# Editing a minibinder against a DddA-like deaminase toxin

The starting design is a 91-residue minibinder that lays its second and third helices against a DddA-like double-stranded DNA deaminase toxin from Pseudonocardiaceae. Every structure and binding effect described here is computed, not measured.

Target sequence: MGYRAKLDNPWPYGRPLQGWRLGDTGEQGDQELASGTTLTSGQIDPAYTAAVQRARELGLARGGFVPDIARHIEIKQASTMSAGETRSIVIGKDPCGIDPVTNVSCHRFLRYFLPPDATLIVYGPQGEPYRYEGKRTS

Starting design: SELERISRDLDALIREYDRAGGDRRAYRRVRRKLMRLADRFEAVVREYEVKAAAGEIDEVARGQIESIRRRGSRLINALAFAILEDRARNQ

Computed backbone of the complex, before any changes:
């Protein structure tokens, strides 16, 4: 499935990574996605709150100490998904940790943040899909 | 102050992590210590928040809290790989 995200625009240095949720046919949806802990309004991003809660359940967070990956678009998306849901997104960088040198990565941890039977498909800037599946219950 | 002690203890844990060089046993030790440090930190943050809500703003403490939060979060992030990799290996 092809898509027409804004993949040809380089991210300015110092700005949060951006992305888009895709529709069923791969078209760009109206939901813009951003990395970080807050919305542009300054309010706490509910997706970040969900990611932190999931990290705590996994034993990856304690008190005020939380993994940086909880701020990543793909982790926040996974943490807001429903069991059995399939969702597609495009982001302006490959999922972090595709490079084997990186110790902490969304690529390696994302499946643990997904609810059961959920599937997240992440398209990077070159259009290559990365598929992540939560625990299968059937 | 307790914040100063937590900050020093956290720096020591970061050094312990840096010396571990991939040793899973060492990473588990650092994680255990970090969890206990996180509990101490949460208690101090809670005390600060009660005072701040009553109008008692301690800017030095606020700065220390932010610094500790950043460094502790970076360390737990670095340990996250070892925690999940260890689970995968044991399955």
């Amino acid at each position: 499935m092809g898509y027409r995200a804004k993949l040809d625009n380089p991210w300015p240095y110092g700005r949060p990574l951006q992305g888009w949720r895709l529709g069923d046919t791969g078209e760009q949806g109206d939901q813009e996605l951003a990395s970080g802990t807050t919305l542009t309004s300054g309010q706490i991003d509910p997706a970040y709150t969900a990611a932190v809660q999931r990290a705590r359940e996994l034993g990856l967070a304690r008190g005020g100490f939380v993994p940086d990956i909880a701020r990543h678009i793909e982790i926040k998306q996974a943490s807001t998904m429903s069991a059995g849901e399939t969702r597609s997104i495009v982001i302006g960088k490959d999922p972090c940790g595709i490079d084997p040198v990186t110790n902490v990565s969304c690529h390696r941890f994302l499946r643990y943040f997904l609810p059961p039977d959920a599937t997240l498909i992440v398209y990077g800037p070159q259009g290559e899909p990365y598929r992540y599946e939560g625990k299968r219950t059937s | 102050s307790e914040l100063e002690r937590i900050s020093r203890d956290l720096d020591a844990l970061i050094r312990e992590y840096d010396r571990a060089g991939g040793d899973r046993r060492a990473y588990r030790r650092v994680r255990r210590k970090l969890m206990r440090l996180a509990d101490r930190f949460e208690a101090v943050v809670r005390e600060y928040e009660v005072k701040a809500a009553a109008g008692e703003i301690d800017e030095v403490a606020r700065g220390q809290i932010e610094s500790i939060r950043r460094r502790g979060s970076r360390l737990i992030n670095a340990l996250a790989f070892a925690i999940l990799e260890d689970r995968a290996r044991n399955q």

On helix 2, Leu34, Ala38 and Phe41 gather around target Phe65, while Asp39 forms a salt bridge with target Arg62. Helix 3 follows the same target loop, then brings Phe81 and Leu84 to a helical patch around target Phe109.

## Step 1: I76L

Does swapping isoleucine for leucine on helix 3 matter?

Result: The rank is about the same, so Ile76 stays. Both isomers touch target Leu60 and Ala61, with leucine trading target Pro67 for Arg62.

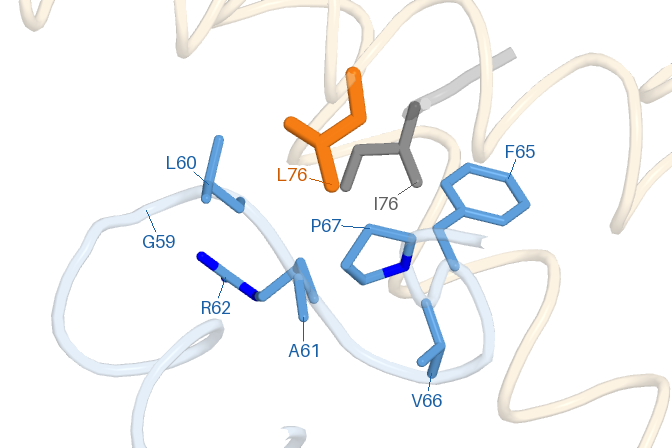
I76L, with the old side chain gray, the new one orange and target residues, including Leu60, Ala61 and Arg62, blue. Each close-up shows one of several predicted models, with close polar atoms joined by dashes; some don't hold up in repeat predictions, and the text doesn't count them.

## Step 2: L84S

What if Leu84, late in helix 3, becomes serine?

Result: The variant is predicted to bind worse. Leucine rests against target Leu60, Phe109 and Tyr112, whereas serine makes no lasting contact. It is probably too small and polar to cover this hydrophobic patch.

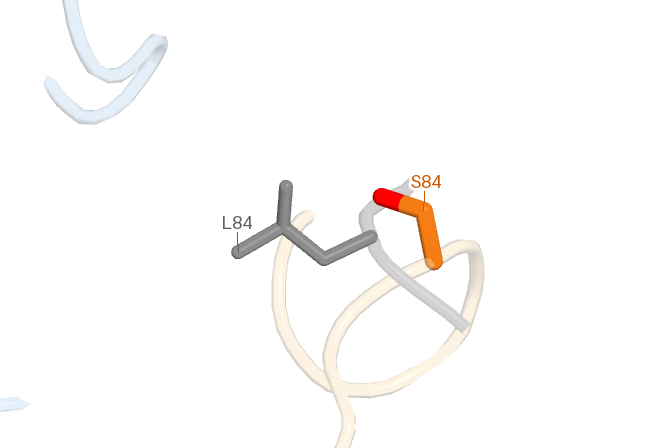
L84S, with the old binder laid onto the new pose and no target residue near enough to draw.

## Step 3: L84F and E85N

How about phenylalanine there, with asparagine next door?

Result: Predicted binding is essentially unchanged, and neither edit is kept. Phe84 retains leucine's partners and adds target Leu58, but binder Ala80 and Ile83 lose contacts, perhaps offsetting that. Neither Glu85 nor Asn85 steadily engages the target.

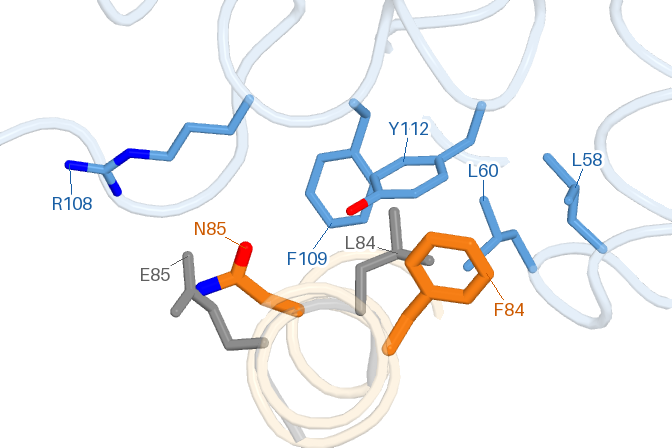
L84F and E85N beside target Leu58, Leu60, Phe109 and Tyr112.

## Step 4: G72K and S73T

What do lysine and threonine do midway along helix 3?

Result: They bring a large predicted loss. Gly72 had grazed target Phe65, and Ser73 had hydrogen-bonded to the backbone of target Val66. The variant cannot be placed reliably. Crowding against the loop is plausible, but either edit could be responsible.

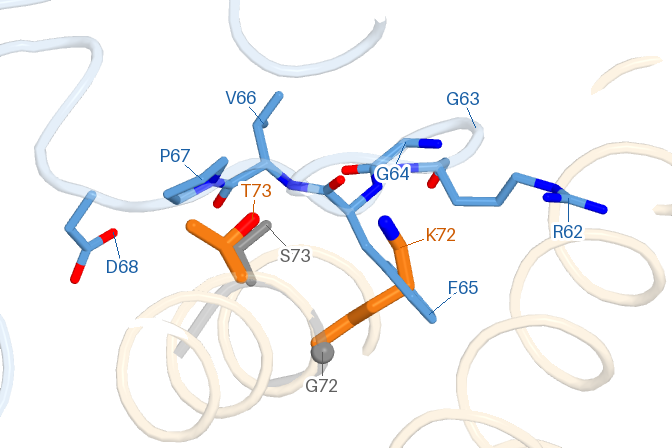
G72K and S73T laid onto the earlier pose, near target Phe65 and Val66.

## Step 5: N77F

What happens when polar Asn77 on helix 3 turns aromatic?

Result: The modelled interaction gets stronger, making this the running best. Asparagine touched target Pro67 and Val104. Phenylalanine keeps both and reaches target Leu60, Ile69 and Phe109, while some neighboring contacts shift. The ring likely fills a hydrophobic hollow that the smaller amide left open.

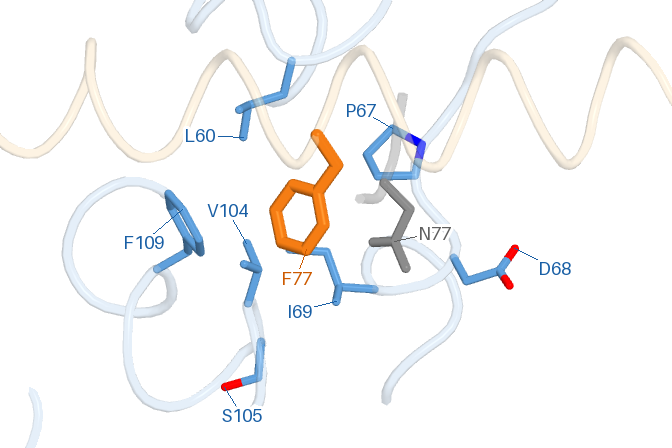
N77F among target Leu60, Pro67, Ile69, Val104 and Phe109.

## Step 6: I76L

Does leucine at 76 behave differently beside the binder's new Phe77?

Result: There is no clear predicted change, and Ile76 remains. Leucine holds on to target Leu60, Ala61 and Arg62 but lets go of Phe65, apparently at little cost.

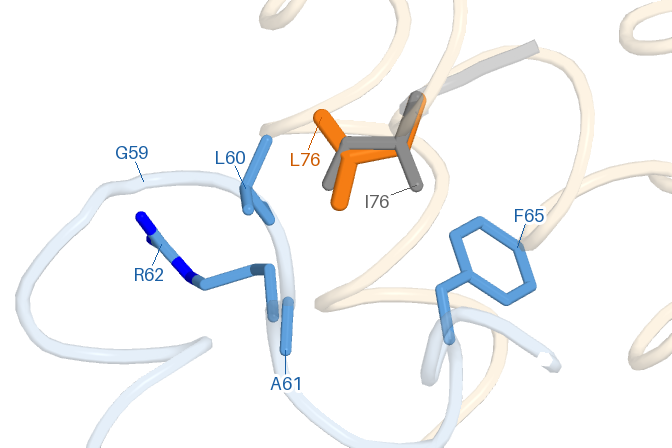
I76L alongside target Leu60, Ala61, Arg62 and Phe65.

## Step 7: A38G

What if Ala38 on helix 2 loses its methyl group?

Result: The design ranks far lower. Alanine nestles against target Arg62 and Phe65, and with glycine no dependable pose emerges. The edit may leave a gap, loosen the helix, or both.

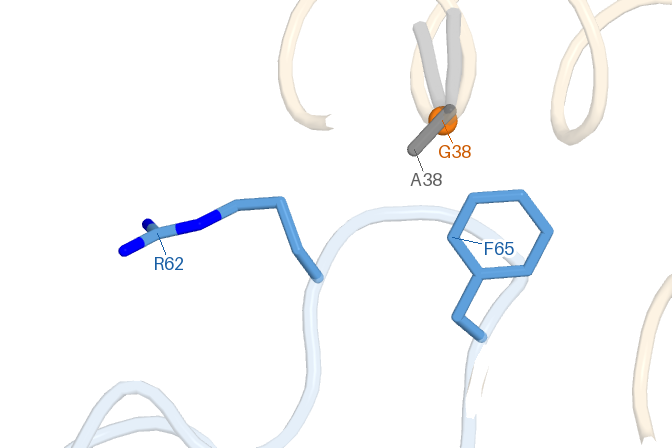
A38G opposite target Arg62 and Phe65.

## Step 8: R31A and A38G

How does that glycine fare with alanine replacing Arg31, earlier in helix 2?

Result: The pair is predicted to bind far worse, and its placement is uncertain. Besides the methyl, it removes the arginine that hydrogen-bonded to the backbone of target Gly59. A38G alone already ranks far lower, so the effect of R31A is unknown.

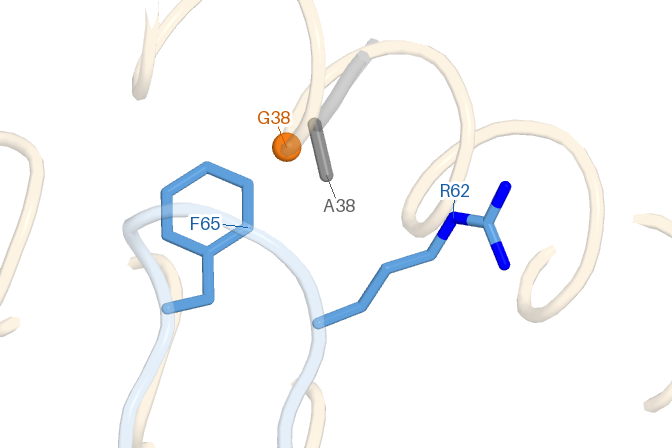
The A38G site of the paired edit, with target Arg62 and Phe65.

## Step 9: D39E and A88L

What about a longer acid on helix 2 and a leucine near the end of helix 3?

Result: The modelled interaction gets weaker. Glu39 preserves the salt bridge to target Arg62. Leu88 leans on target Phe109 and Tyr112, where alanine only skimmed Arg111 and Tyr112. These contacts don't explain the loss.

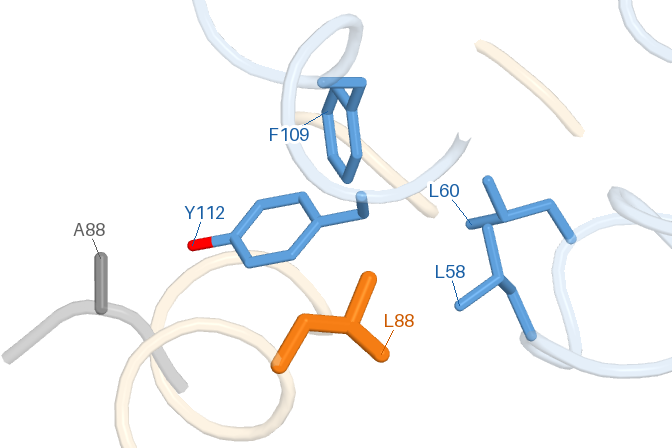
A88L near target Phe109 and Tyr112, with the old binder laid onto the new pose.

## Step 10: S73P

What does proline do in place of Ser73 on helix 3?

Result: It ranks lower. Proline touches target Phe65 and Val66 but cannot donate serine's hydrogen bond to the Val66 backbone. Binder Ile76 also slips off target Ala61 and Arg62. The missing bond or a distorted helix could be the cause.

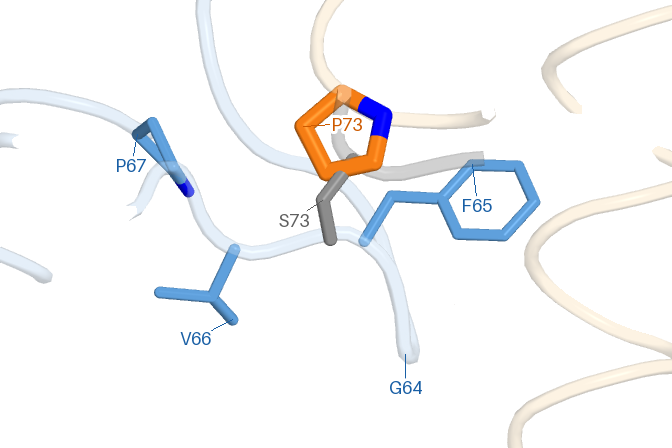
S73P next to target Gly64, Phe65, Val66 and Pro67.

## Step 11: D39Q and R87V

What if Asp39 on helix 2 and Arg87 on helix 3 both become neutral?

Result: A large predicted loss follows, with no trustworthy pose. Glutamine lacks the charge that paired Asp39 with target Arg62. Arg87 has no stable target contact in the running best, so the salt bridge is the likelier explanation, though this step cannot separate the edits.

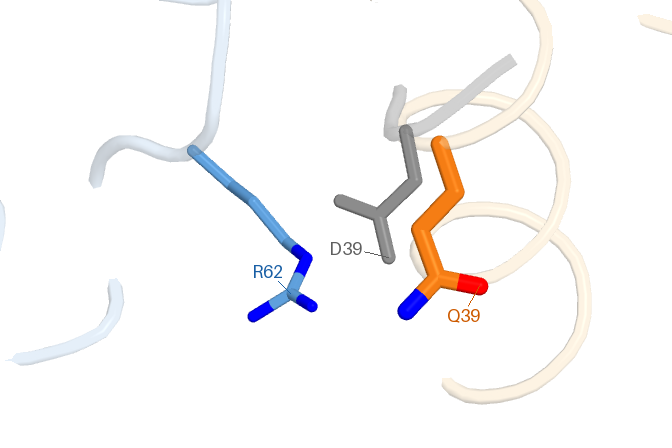
D39Q facing target Arg62.

## Step 12: A38K

How does lysine compare with alanine at binder position 38?

Result: The modelled interaction is much weaker, and the binder's position is unresolved. A long, positive side chain may crowd target Phe65 and repel target Arg62, alanine's former partners. Together with the glycine result, this suggests a closely fitted site.

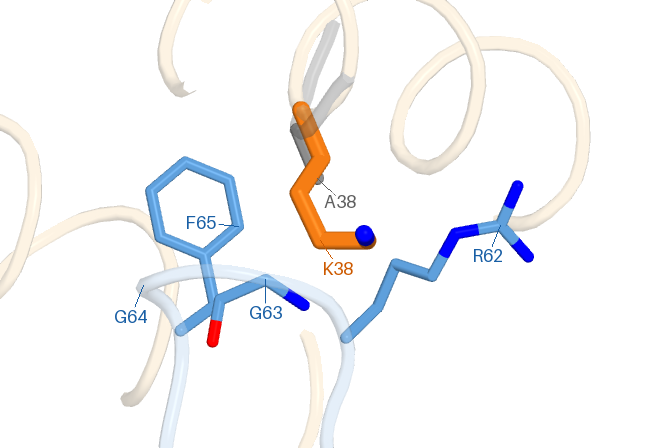
A38K laid onto the earlier pose, beside target Arg62 and Phe65.

## Step 13: I76N and F77D

What comes of making these helix 3 neighbors polar?

Result: The variant ranks far lower. Asn76 and Asp77 hydrogen-bond to the backbones of target Leu60 and Asp68, respectively. However, position 76 gives up target Ala61 and Arg62, and position 77 loses target Leu60, Ile69, Val104 and Phe109. The new bonds apparently cannot replace that burial.

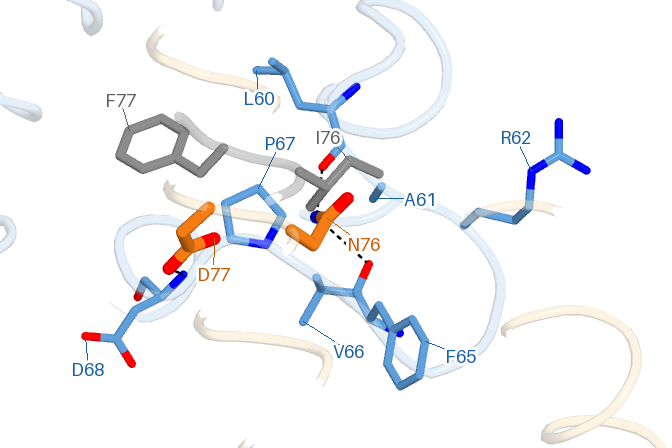
I76N and F77D near target Leu60, Phe65, Pro67 and Asp68.

## Step 14: R31E and R69A

What if Arg31 on helix 2 reverses charge while Arg69 on helix 3 shrinks to alanine?

Result: Binding is predicted to be far worse. Arg31 had bonded to the backbone of target Gly59, and Arg69 had brushed target Gly64 and Phe65. The variant has no reliable pose, and the cause remains open.

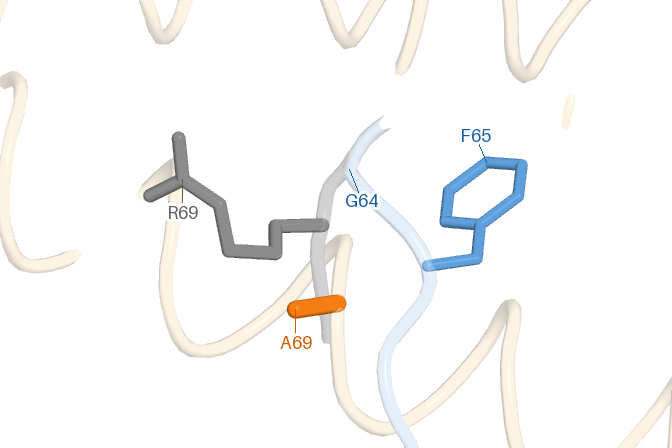
R69A beside target Gly64 and Phe65.

## Step 15: R31H and A80G

How does histidine at 31 fare alongside glycine at 80 on helix 3?

Result: This is a large predicted gain, and both edits join the running best. His31 keeps the backbone hydrogen bond to target Gly59 and also settles against that residue. Gly80 only grazes target Gly59 and Leu60, where alanine pressed on Leu60.

Elsewhere, binder Met35 reaches target Gly59 and binder Glu85 hydrogen-bonds to target Tyr112, while binder Leu84 leaves target Phe109. The smaller residues may let the loop seat more closely, but neither edit can be credited alone.

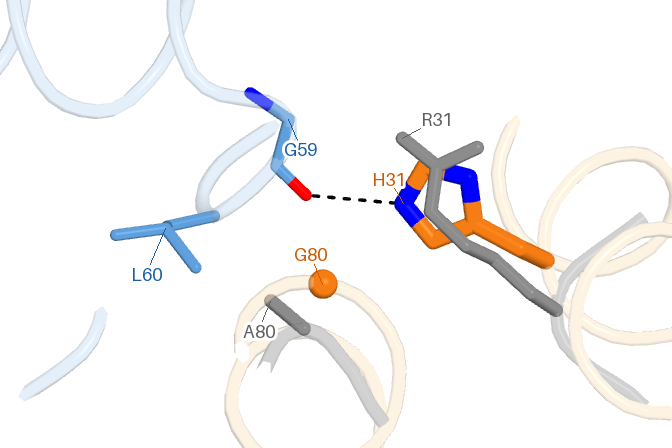
R31H and A80G by target Gly59 and Leu60.

## Step 16: F81I and A88E

What do isoleucine and glutamate change toward the end of helix 3?

Result: The ranking holds about level, so neither is adopted. Ile81 keeps target Phe109 and exchanges Arg108 and Tyr112 for Leu60. Glu88 gains a salt bridge to target Arg111 and a hydrogen bond to target Tyr112 just as binder Glu85 loses them, which looks like an even trade.

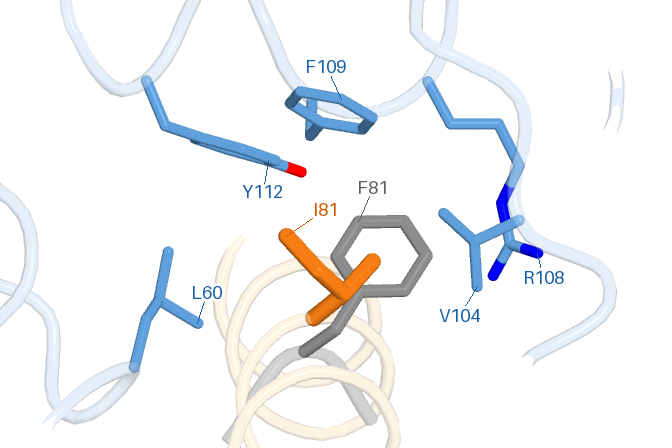
F81I among target Leu60, Arg108, Phe109 and Tyr112.

## Step 17: I76L

Does leucine at 76 matter now that the binder carries His31 and Gly80?

Result: It is predicted to bind about as well, and Ile76 is retained. Again leucine keeps target Leu60, Ala61 and Arg62 and drops Phe65, suggesting that either shape covers this loop adequately.

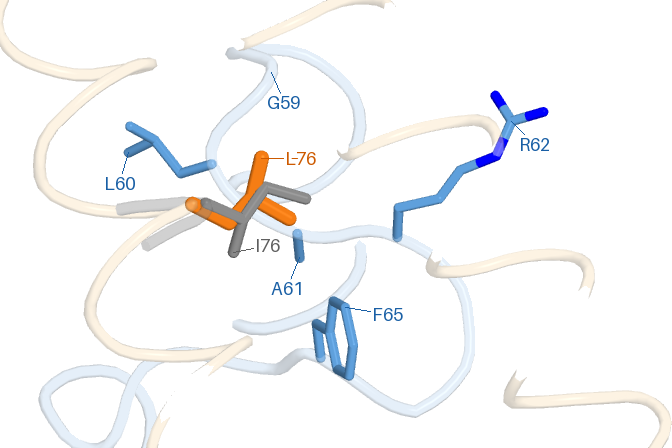
I76L against target Leu60, Ala61, Arg62 and Phe65.

## The final design: R31H, N77F and A80G

The best design overall carries these three edits. It is predicted to bind far better than the start, with a confidently modelled interface.

Final sequence: SELERISRDLDALIREYDRAGGDRRAYRRVHRKLMRLADRFEAVVREYEVKAAAGEIDEVARGQIESIRRRGSRLIFALGFAILEDRARNQ

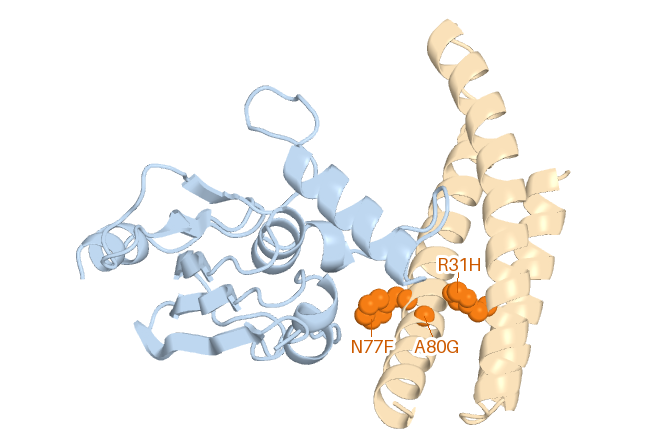
The final complex, with the target pale blue, the binder pale orange and R31H, N77F and A80G as orange spheres.

## What this target wants

The predictions favor hydrophobic cover for the target's loop and the adjoining patch. On the binder, that means phenylalanine at 77, isoleucine or leucine at 76, and a large nonpolar residue at 84. Binder Leu34, Phe41 and Ile68 also meet target Phe65, though they were never varied.

They also favor a close fit with well-placed polar groups: binder Ala38 against target Arg62 and Phe65, Asp39 paired with target Arg62, Ser73 bonded to the target backbone, and His31 together with Gly80. A glutamate at binder position 85 or 88 can engage target Arg111 and Tyr112.

The binder edits to avoid are glycine or lysine at 38, proline at 73 and serine at 84. With the caveat that they were tested only in pairs, the predictions also disfavor making 76 and 77 polar, enlarging 72 and 73, replacing Asp39, and combining R31E with R69A.